User: The target is a SOSS complex subunit B homolog from Strongyloididae, possibly just one domain: MVNGDNKVASLHSMKIIPIASLVPQMPAVNLEFMVLEKGEIQTAANRRIFVVVKIADKTGSCQLTIWNEFAEFVRIGDICRLADGIVQVYKGKLGVVCGKNSKIMKFGEFFLNISEVPDVSTYKEEYRQYGKEISNL

The starting nanobody is: EVQLVESGGGLVQPGGSLRLSCAASGRIGDNWELGWFRQAPGQEREFVALISWADDNTDYSDSAKGRFTISRDNAKNTVYLQMNSLKPEDTGVYFCAALHEYLPDFVYWGQGTQVTVSS

This is the structural model for those sequences.
Amino acid sequence: MVNGDNKVASLHSMKIIPIASLVPQMPAVNLEFMVLEKGEIQTAANRRIFVVVKIADKTGSCQLTIWNEFAEFVRIGDICRLADGIVQVYKGKLGVVCGKNSKIMKFGEFFLNISEVPDVSTYKEEYRQYGKEISNL
Amino acid sequence: EVQLVESGGGLVQPGGSLRLSCAASGRIGDNWELGWFRQAPGQEREFVALISWADDNTDYSDSAKGRFTISRDNAKNTVYLQMNSLKPEDTGVYFCAALHEYLPDFVYWGQGTQVTVSS
């Protein structure tokens, strides 16, 4: 279909990645998930607040680190969408970060089937090669 | 692995000035903040100042504001702390730190440099 004037408007602008598909060095990701666990809100050495949560979708679970105002916003049981999440590896464990350019939105009555396994944030020896020193690119 | 080496500490009279330098032996990316913490004997390490490696966004403790200035020189892989109007309570070991903006446990610490402010 060429000019699209008579097409139904696109229903997408956001490609959701399954949690089980997360791997090191991915570009920014969009996730849809339920919050299963929420740690204590803490203050980091840079004096910003953060919280680590466990999130899941139907494919698996992982850790998500949430900074600043979104740290207080998210609650256990919420169904959320993360836009432009950052995939990071530290000491052999993969996680996702809601950073300064990320956004979290809640969905009110959306129910999500979830699976806690596989947990993609478990330690993997092959992941130790990532997230070490920062080098010039 | 990044290593941080501080210099510029010393003995100075109240009201005097010192300039601390922190040279990084490895490369530092845009998602990092560098800065200074200090520790007096018997006390916990306390925040002094931070600067973003990618831009000039800075943060200062209340005790540092107006007296201390943090700056960076990316070409020299170095962060500086200019300390003016020094007081005896500024005495302590000053540690350079590199903090990852997104990973709260991902921190590098220097060995520290002694600053002593006394008559």

How does it sit?

Reply: Every structure and binding effect here is inferred by computation, not observed. Numbering runs sequentially along each chain. The binder's CDR3, from Y102 to F106, covers a strand surface that includes target F50, W67, I86, Q88, Y90 and V97. Binder F37, L50 and L99 meet the target loop at A45 and N46, and binder W32 touches target I134. Binder E33, D59 and E101 form salt bridges with target R48, R47 and K100, respectively.

User: What does L103→Y do in the binder?

Reply: It is predicted to destabilize the complex. Tyrosine keeps leucine's contacts with target Q88 and Y90 and reaches I134, but binder Y60 loses its backbone hydrogen bond to target R47. The larger ring may shift the binder's seating.

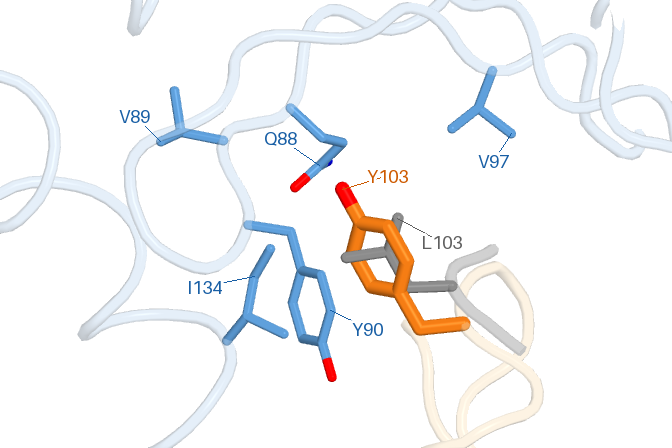
L103→Y near target Q88, Y90 and I134, with the old side chain gray, the new one orange and target residues blue. Each close-up shows one of several predicted models, with close polar atoms joined by dashes; the text counts only contacts that most of the models share.

User: And Y102→W?

Reply: That is inferior to the starting design by the score. Tryptophan keeps the backbone hydrogen bond to target W67 and the contacts with I86 and V97, trading G99 for Q88. Its double ring may fit this patch less well.

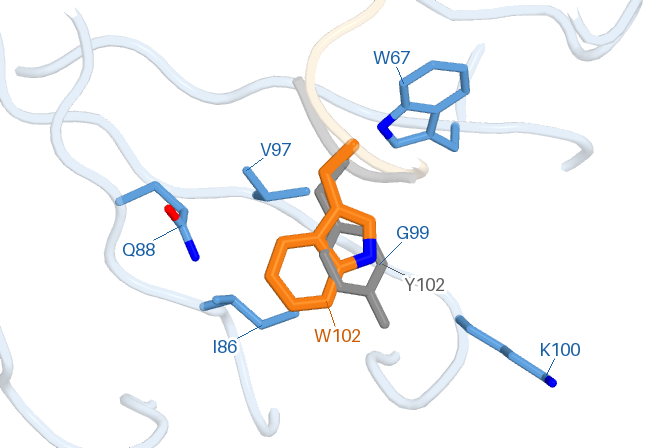
Y102→W among target W67, I86, Q88 and V97.

User: What about P104→V?

Reply: It is predicted to destabilize the complex greatly. Valine still lies against target F50 and W67, so the contacts don't explain it. Proline restricts the backbone and may hold CDR3 in shape.

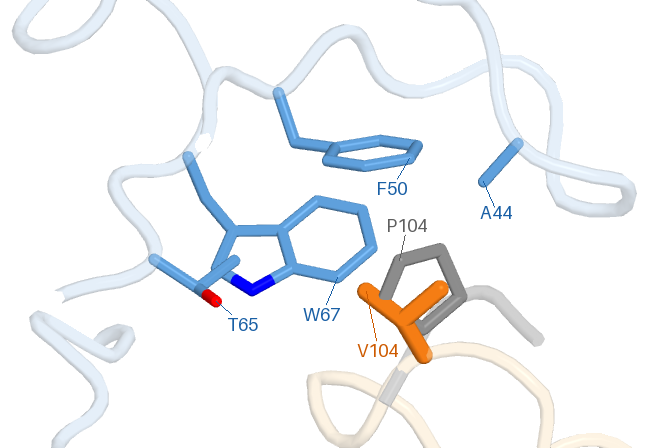
P104→V beside target F50 and W67.

User: How does E101→M + F106→R fare?

Reply: The pair is predicted to stabilize the complex and becomes the best design so far. M101 gives up the salt bridge to target K100 and only grazes W67. R106 retains the contact with target Y90 and adds hydrogen bonds to the backbone of G131 and E133, as arginine's long, donor-rich side chain allows. This step cannot divide the credit between them.

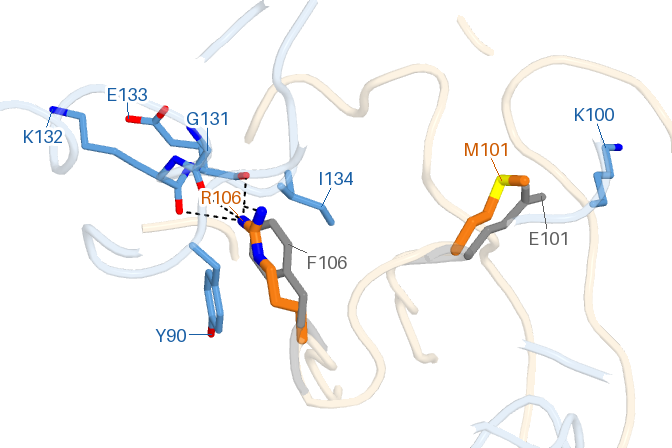
E101→M + F106→R with target Y90, K100, G131 and E133.

User: On that design, what about L50→T + V107→I?

Reply: By the score, it is inferior. The shorter threonine loses leucine's contact with target N46, as does binder L99, while I107 only brushes target A45. Thinner packing around that loop is a plausible cause, though neither substitution is isolated.

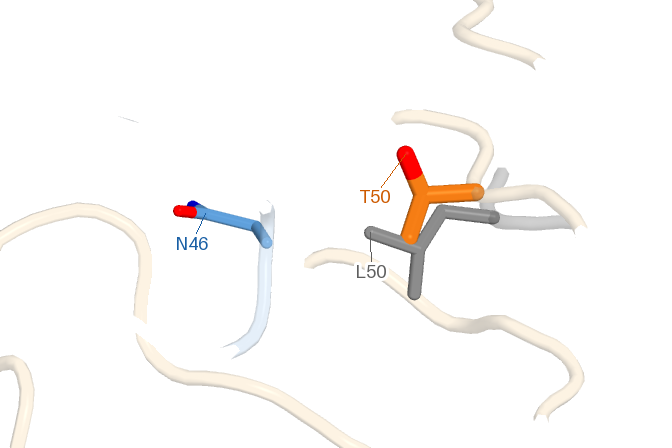
L50→T beside target N46.

User: And R27→G + Y102→W?

Reply: Together they are predicted to destabilize the complex. Position 27 hardly meets the target either way, but binder V2 and W32 lose target I134. W102 exchanges target Q88 for G99 and K100. Tryptophan was unfavorable alone too, so glycine need not be responsible.

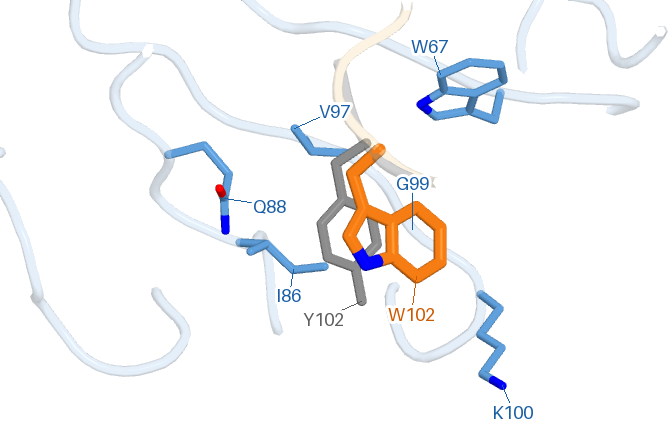
Y102→W with target W67, I86, V97, G99 and K100.

User: What happens with N31→D?

Reply: The score is essentially unchanged, and N31 stays. Asparagine skims target N136 and aspartate skims Q88. Some CDR3 contacts reshuffle, but this peripheral position seems to contribute little.

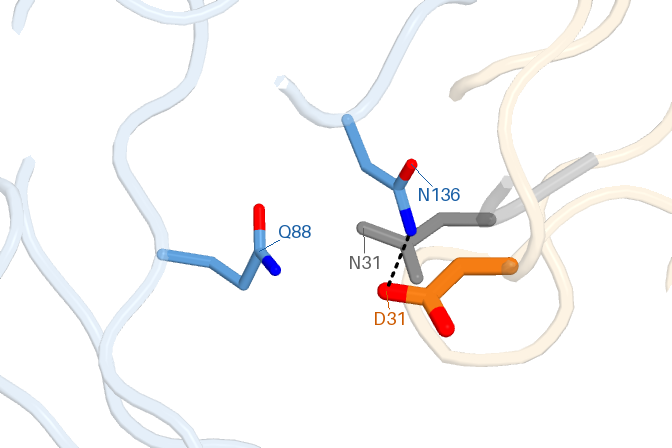
N31→D near target Q88 and N136.

User: How about W32→F + D55→E?

Reply: This pair is superior by the score and is carried forward. F32 stays against target I134, though without tryptophan's hydrogen bond to its backbone. In CDR2, D55 had no stable contact, whereas the longer glutamate reaches target K100 for a salt bridge. Binder P104 also gains target T65. Either substitution could account for the gain.

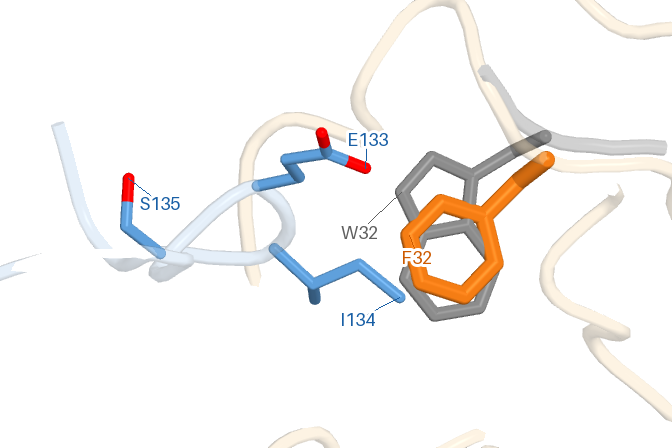
W32→F beside target E133, I134 and S135.

User: What does R27→W do?

Reply: It comes out about level with the best design so far, so R27 stays. Arginine grazes target I134, while tryptophan rests on S135 and binder P104 loses target T65. Extra bulk at this edge brings no evident benefit.

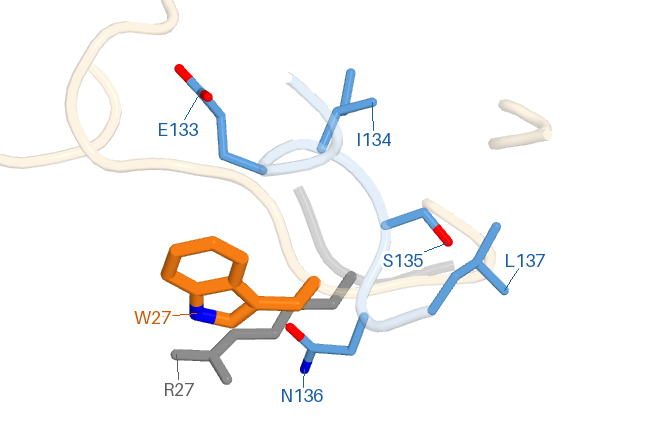
R27→W near target I134 and S135.

User: And R106→Y?

Reply: Predicted stability hardly moves, and R106 is kept. Tyrosine preserves the contact with target Y90 but lacks the hydrogen bond to the G131 backbone. That suggests the bond is dispensable and cautions against crediting arginine alone for the earlier gain.

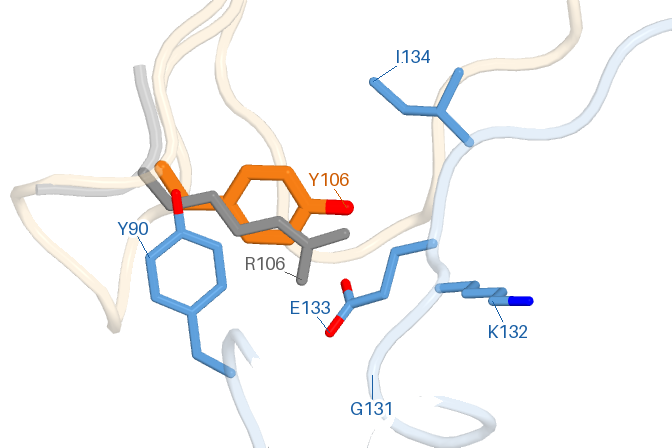
R106→Y with target Y90 and G131.

User: What about L99→Y + M101→I?

Reply: The result is far inferior by the score. Y99 still meets target A45 and N46, and I101, like methionine, only skims W67. However, binder F37 loses target A45 and binder L50 loses N46. Tyrosine may push its neighbors off that loop, although the branched isoleucine could also disturb CDR3.

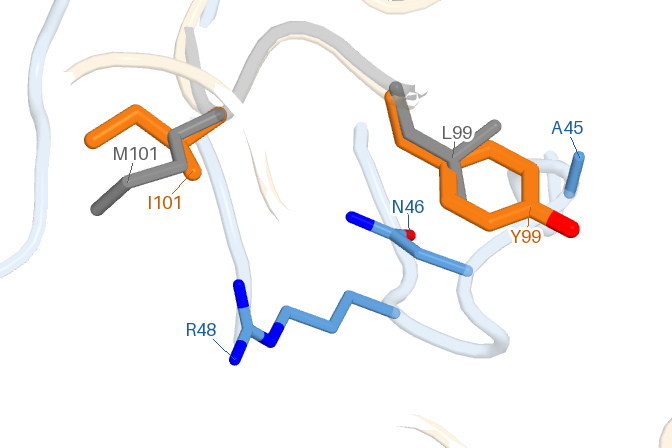
L99→Y + M101→I near target A45, N46 and R48.

User: How does H100→K fare?

Reply: It is predicted to destabilize the complex severely. Histidine hydrogen-bonds to target Q88, but with lysine the binder cannot be placed reliably, so there are no new contacts to compare. A flexible, charged chain may be a poor replacement for a ring.

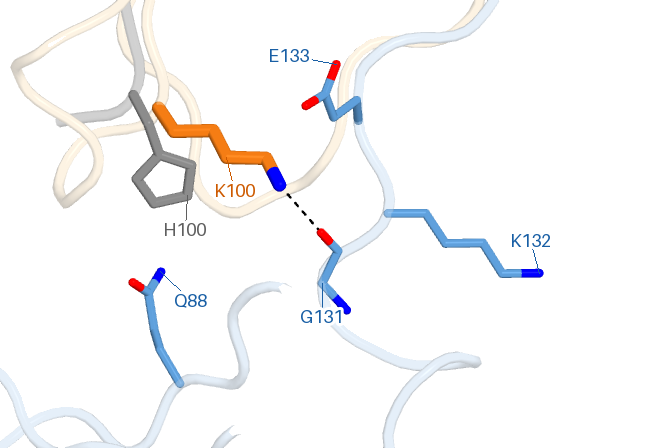
H100→K near target Q88 and E133.

User: And P104→T?

Reply: By the score, this is far inferior. Proline nestles against target F50, T65 and W67, whereas threonine leaves the binding geometry uncertain. Like valine, it branches near the backbone and lacks proline's ring, again suggesting that loop shape matters.

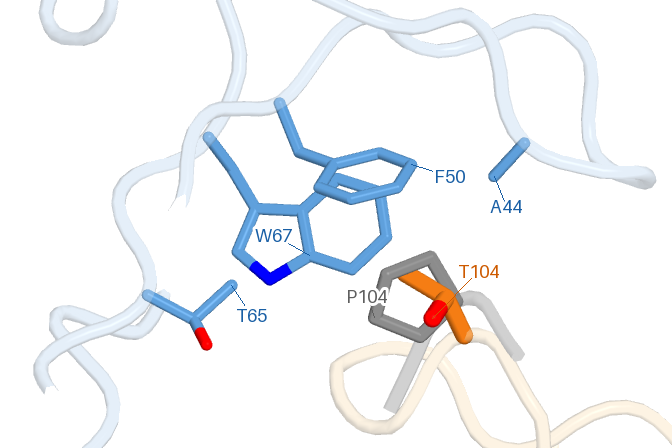
P104→T with target F50, T65 and W67.

User: What happens with H100→F?

Reply: It is predicted to stabilize the complex, giving a new best design so far. Phenylalanine lies against target Q88 where histidine made a hydrogen bond, and binder P104 loses target T65. A flat, nonpolar face apparently serves better here than that bond.

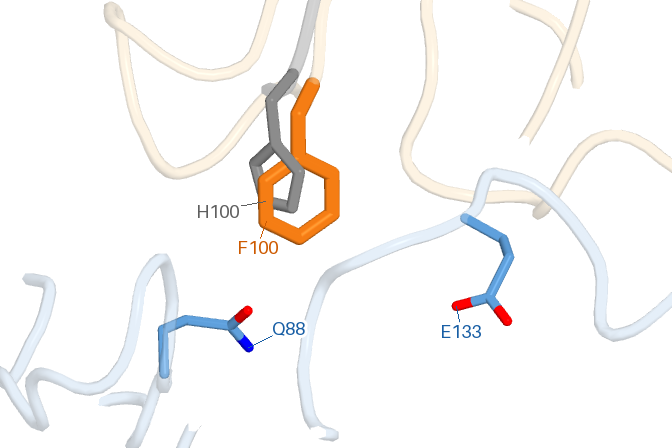
H100→F beside target Q88 and E133.

User: What about F100→I?

Reply: A large destabilization is predicted. The ring's contact with target Q88 gives way to a complex with no dependable arrangement. Since histidine and phenylalanine are accommodated while lysine and isoleucine are not, aromatic shape seems to matter more than hydrophobicity alone.

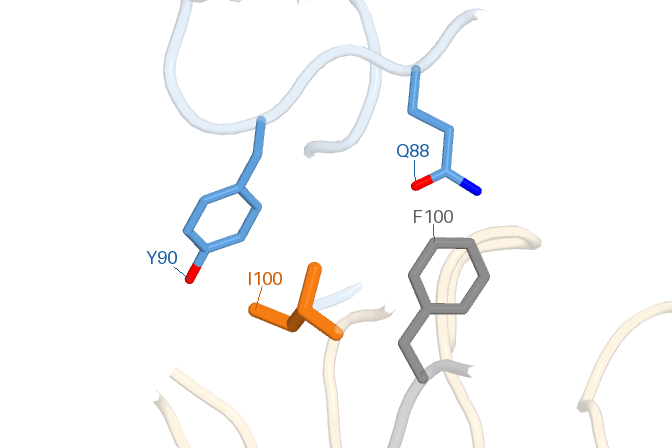
F100→I near target Q88 and Y90.

User: And G29→D in CDR1?

Reply: It is inferior by the score. Glycine makes a backbone-to-backbone hydrogen bond with target I134, while aspartate holds no lasting contact, and binder R106 loses its packing against target G131. Glycine's small size and flexibility may let the backbones approach.

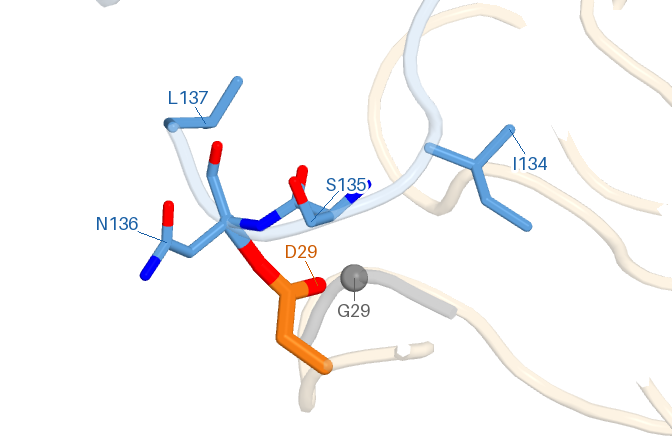
G29→D near target I134 and S135.

User: How does E33→G + F100→Y do?

Reply: The pair is predicted to destabilize the complex sharply, and no trustworthy placement emerges. Glycine cannot make E33's salt bridge to target R48, and tyrosine adds a hydroxyl to the ring that met target Q88. Losing the bridge is a plausible cause, but the two effects cannot be separated.

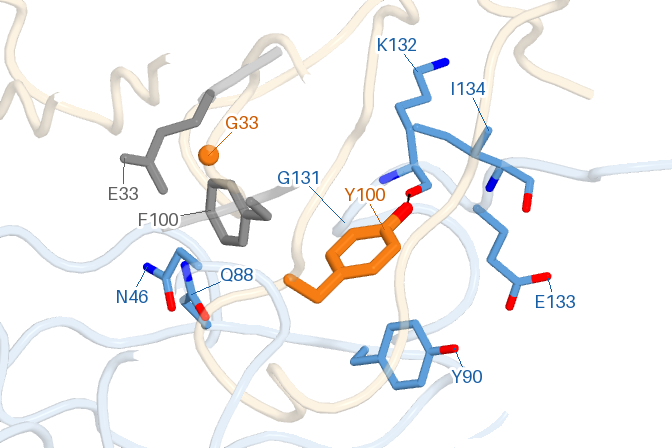
E33→G + F100→Y with target N46, Q88 and Y90.

User: What does L103→Y do in the best design so far?

Reply: Here it is far inferior by the score. Tyrosine keeps the contacts with target Q88 and Y90 and even adds a hydrogen bond to the Q88 backbone, so the contacts don't explain the drop. Both steps with this substitution suggest that leucine's smaller shape fits better.

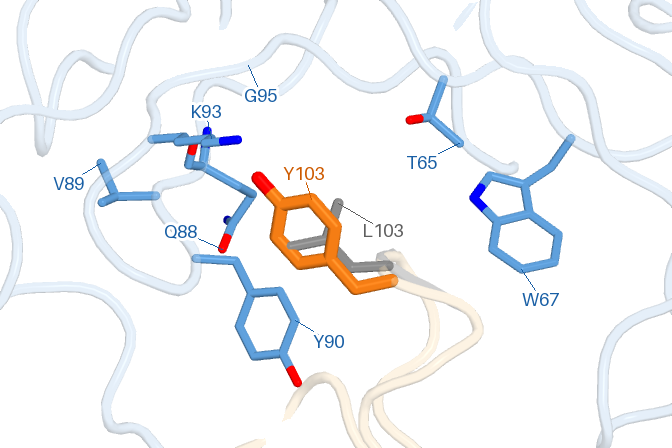
L103→Y among target W67, Q88 and Y90.

User: Which design is best overall?

Reply: The one carrying W32→F + D55→E + H100→F + E101→M + F106→R. It is far superior to the start by the score, and its interface is predicted with confidence, although E55's salt bridge does not persist in that model.

Its sequence is: EVQLVESGGGLVQPGGSLRLSCAASGRIGDNFELGWFRQAPGQEREFVALISWAEDNTDYSDSAKGRFTISRDNAKNTVYLQMNSLKPEDTGVYFCAALFMYLPDRVYWGQGTQVTVSS

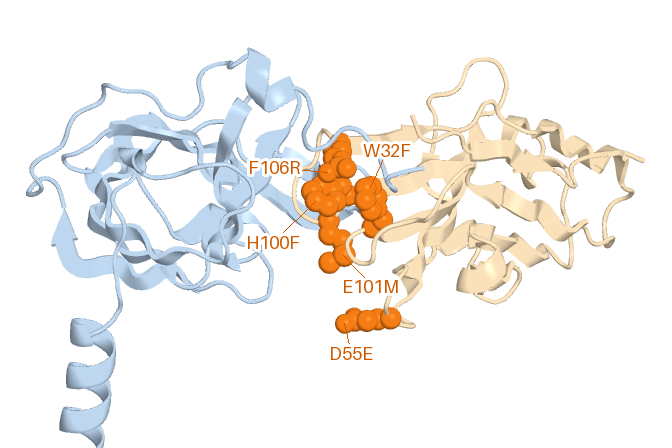
The whole final complex, with the target pale blue, the binder pale orange and side chains that differ from the start as orange spheres.

User: What does this target want from a binder?

Reply: The predictions favor a closely fitted CDR3: phenylalanine at 100 against target Q88, tyrosine at 102 over I86 and V97, leucine at 103 against Q88 and Y90, and proline at 104 against F50 and W67. Position 106 accepts arginine or tyrosine beside target Y90.

Around that core, the favored design has glycine at 29 and an aromatic ring at 32 for target I134, and leucines at 50 and 99 for the A45 and N46 loop. It keeps acidic E33 and D59 opposite target R48 and R47. Support for those leucines and E33 comes only from paired substitutions, and D59 is untested. Binder positions 27 and 31 appear tolerant.

The predictions argue against bulkier rings at 102 and 103, nonaromatic side chains at 100, replacing P104, and aspartate at 29. An added contact or hydrogen bond does not by itself mean stronger predicted binding.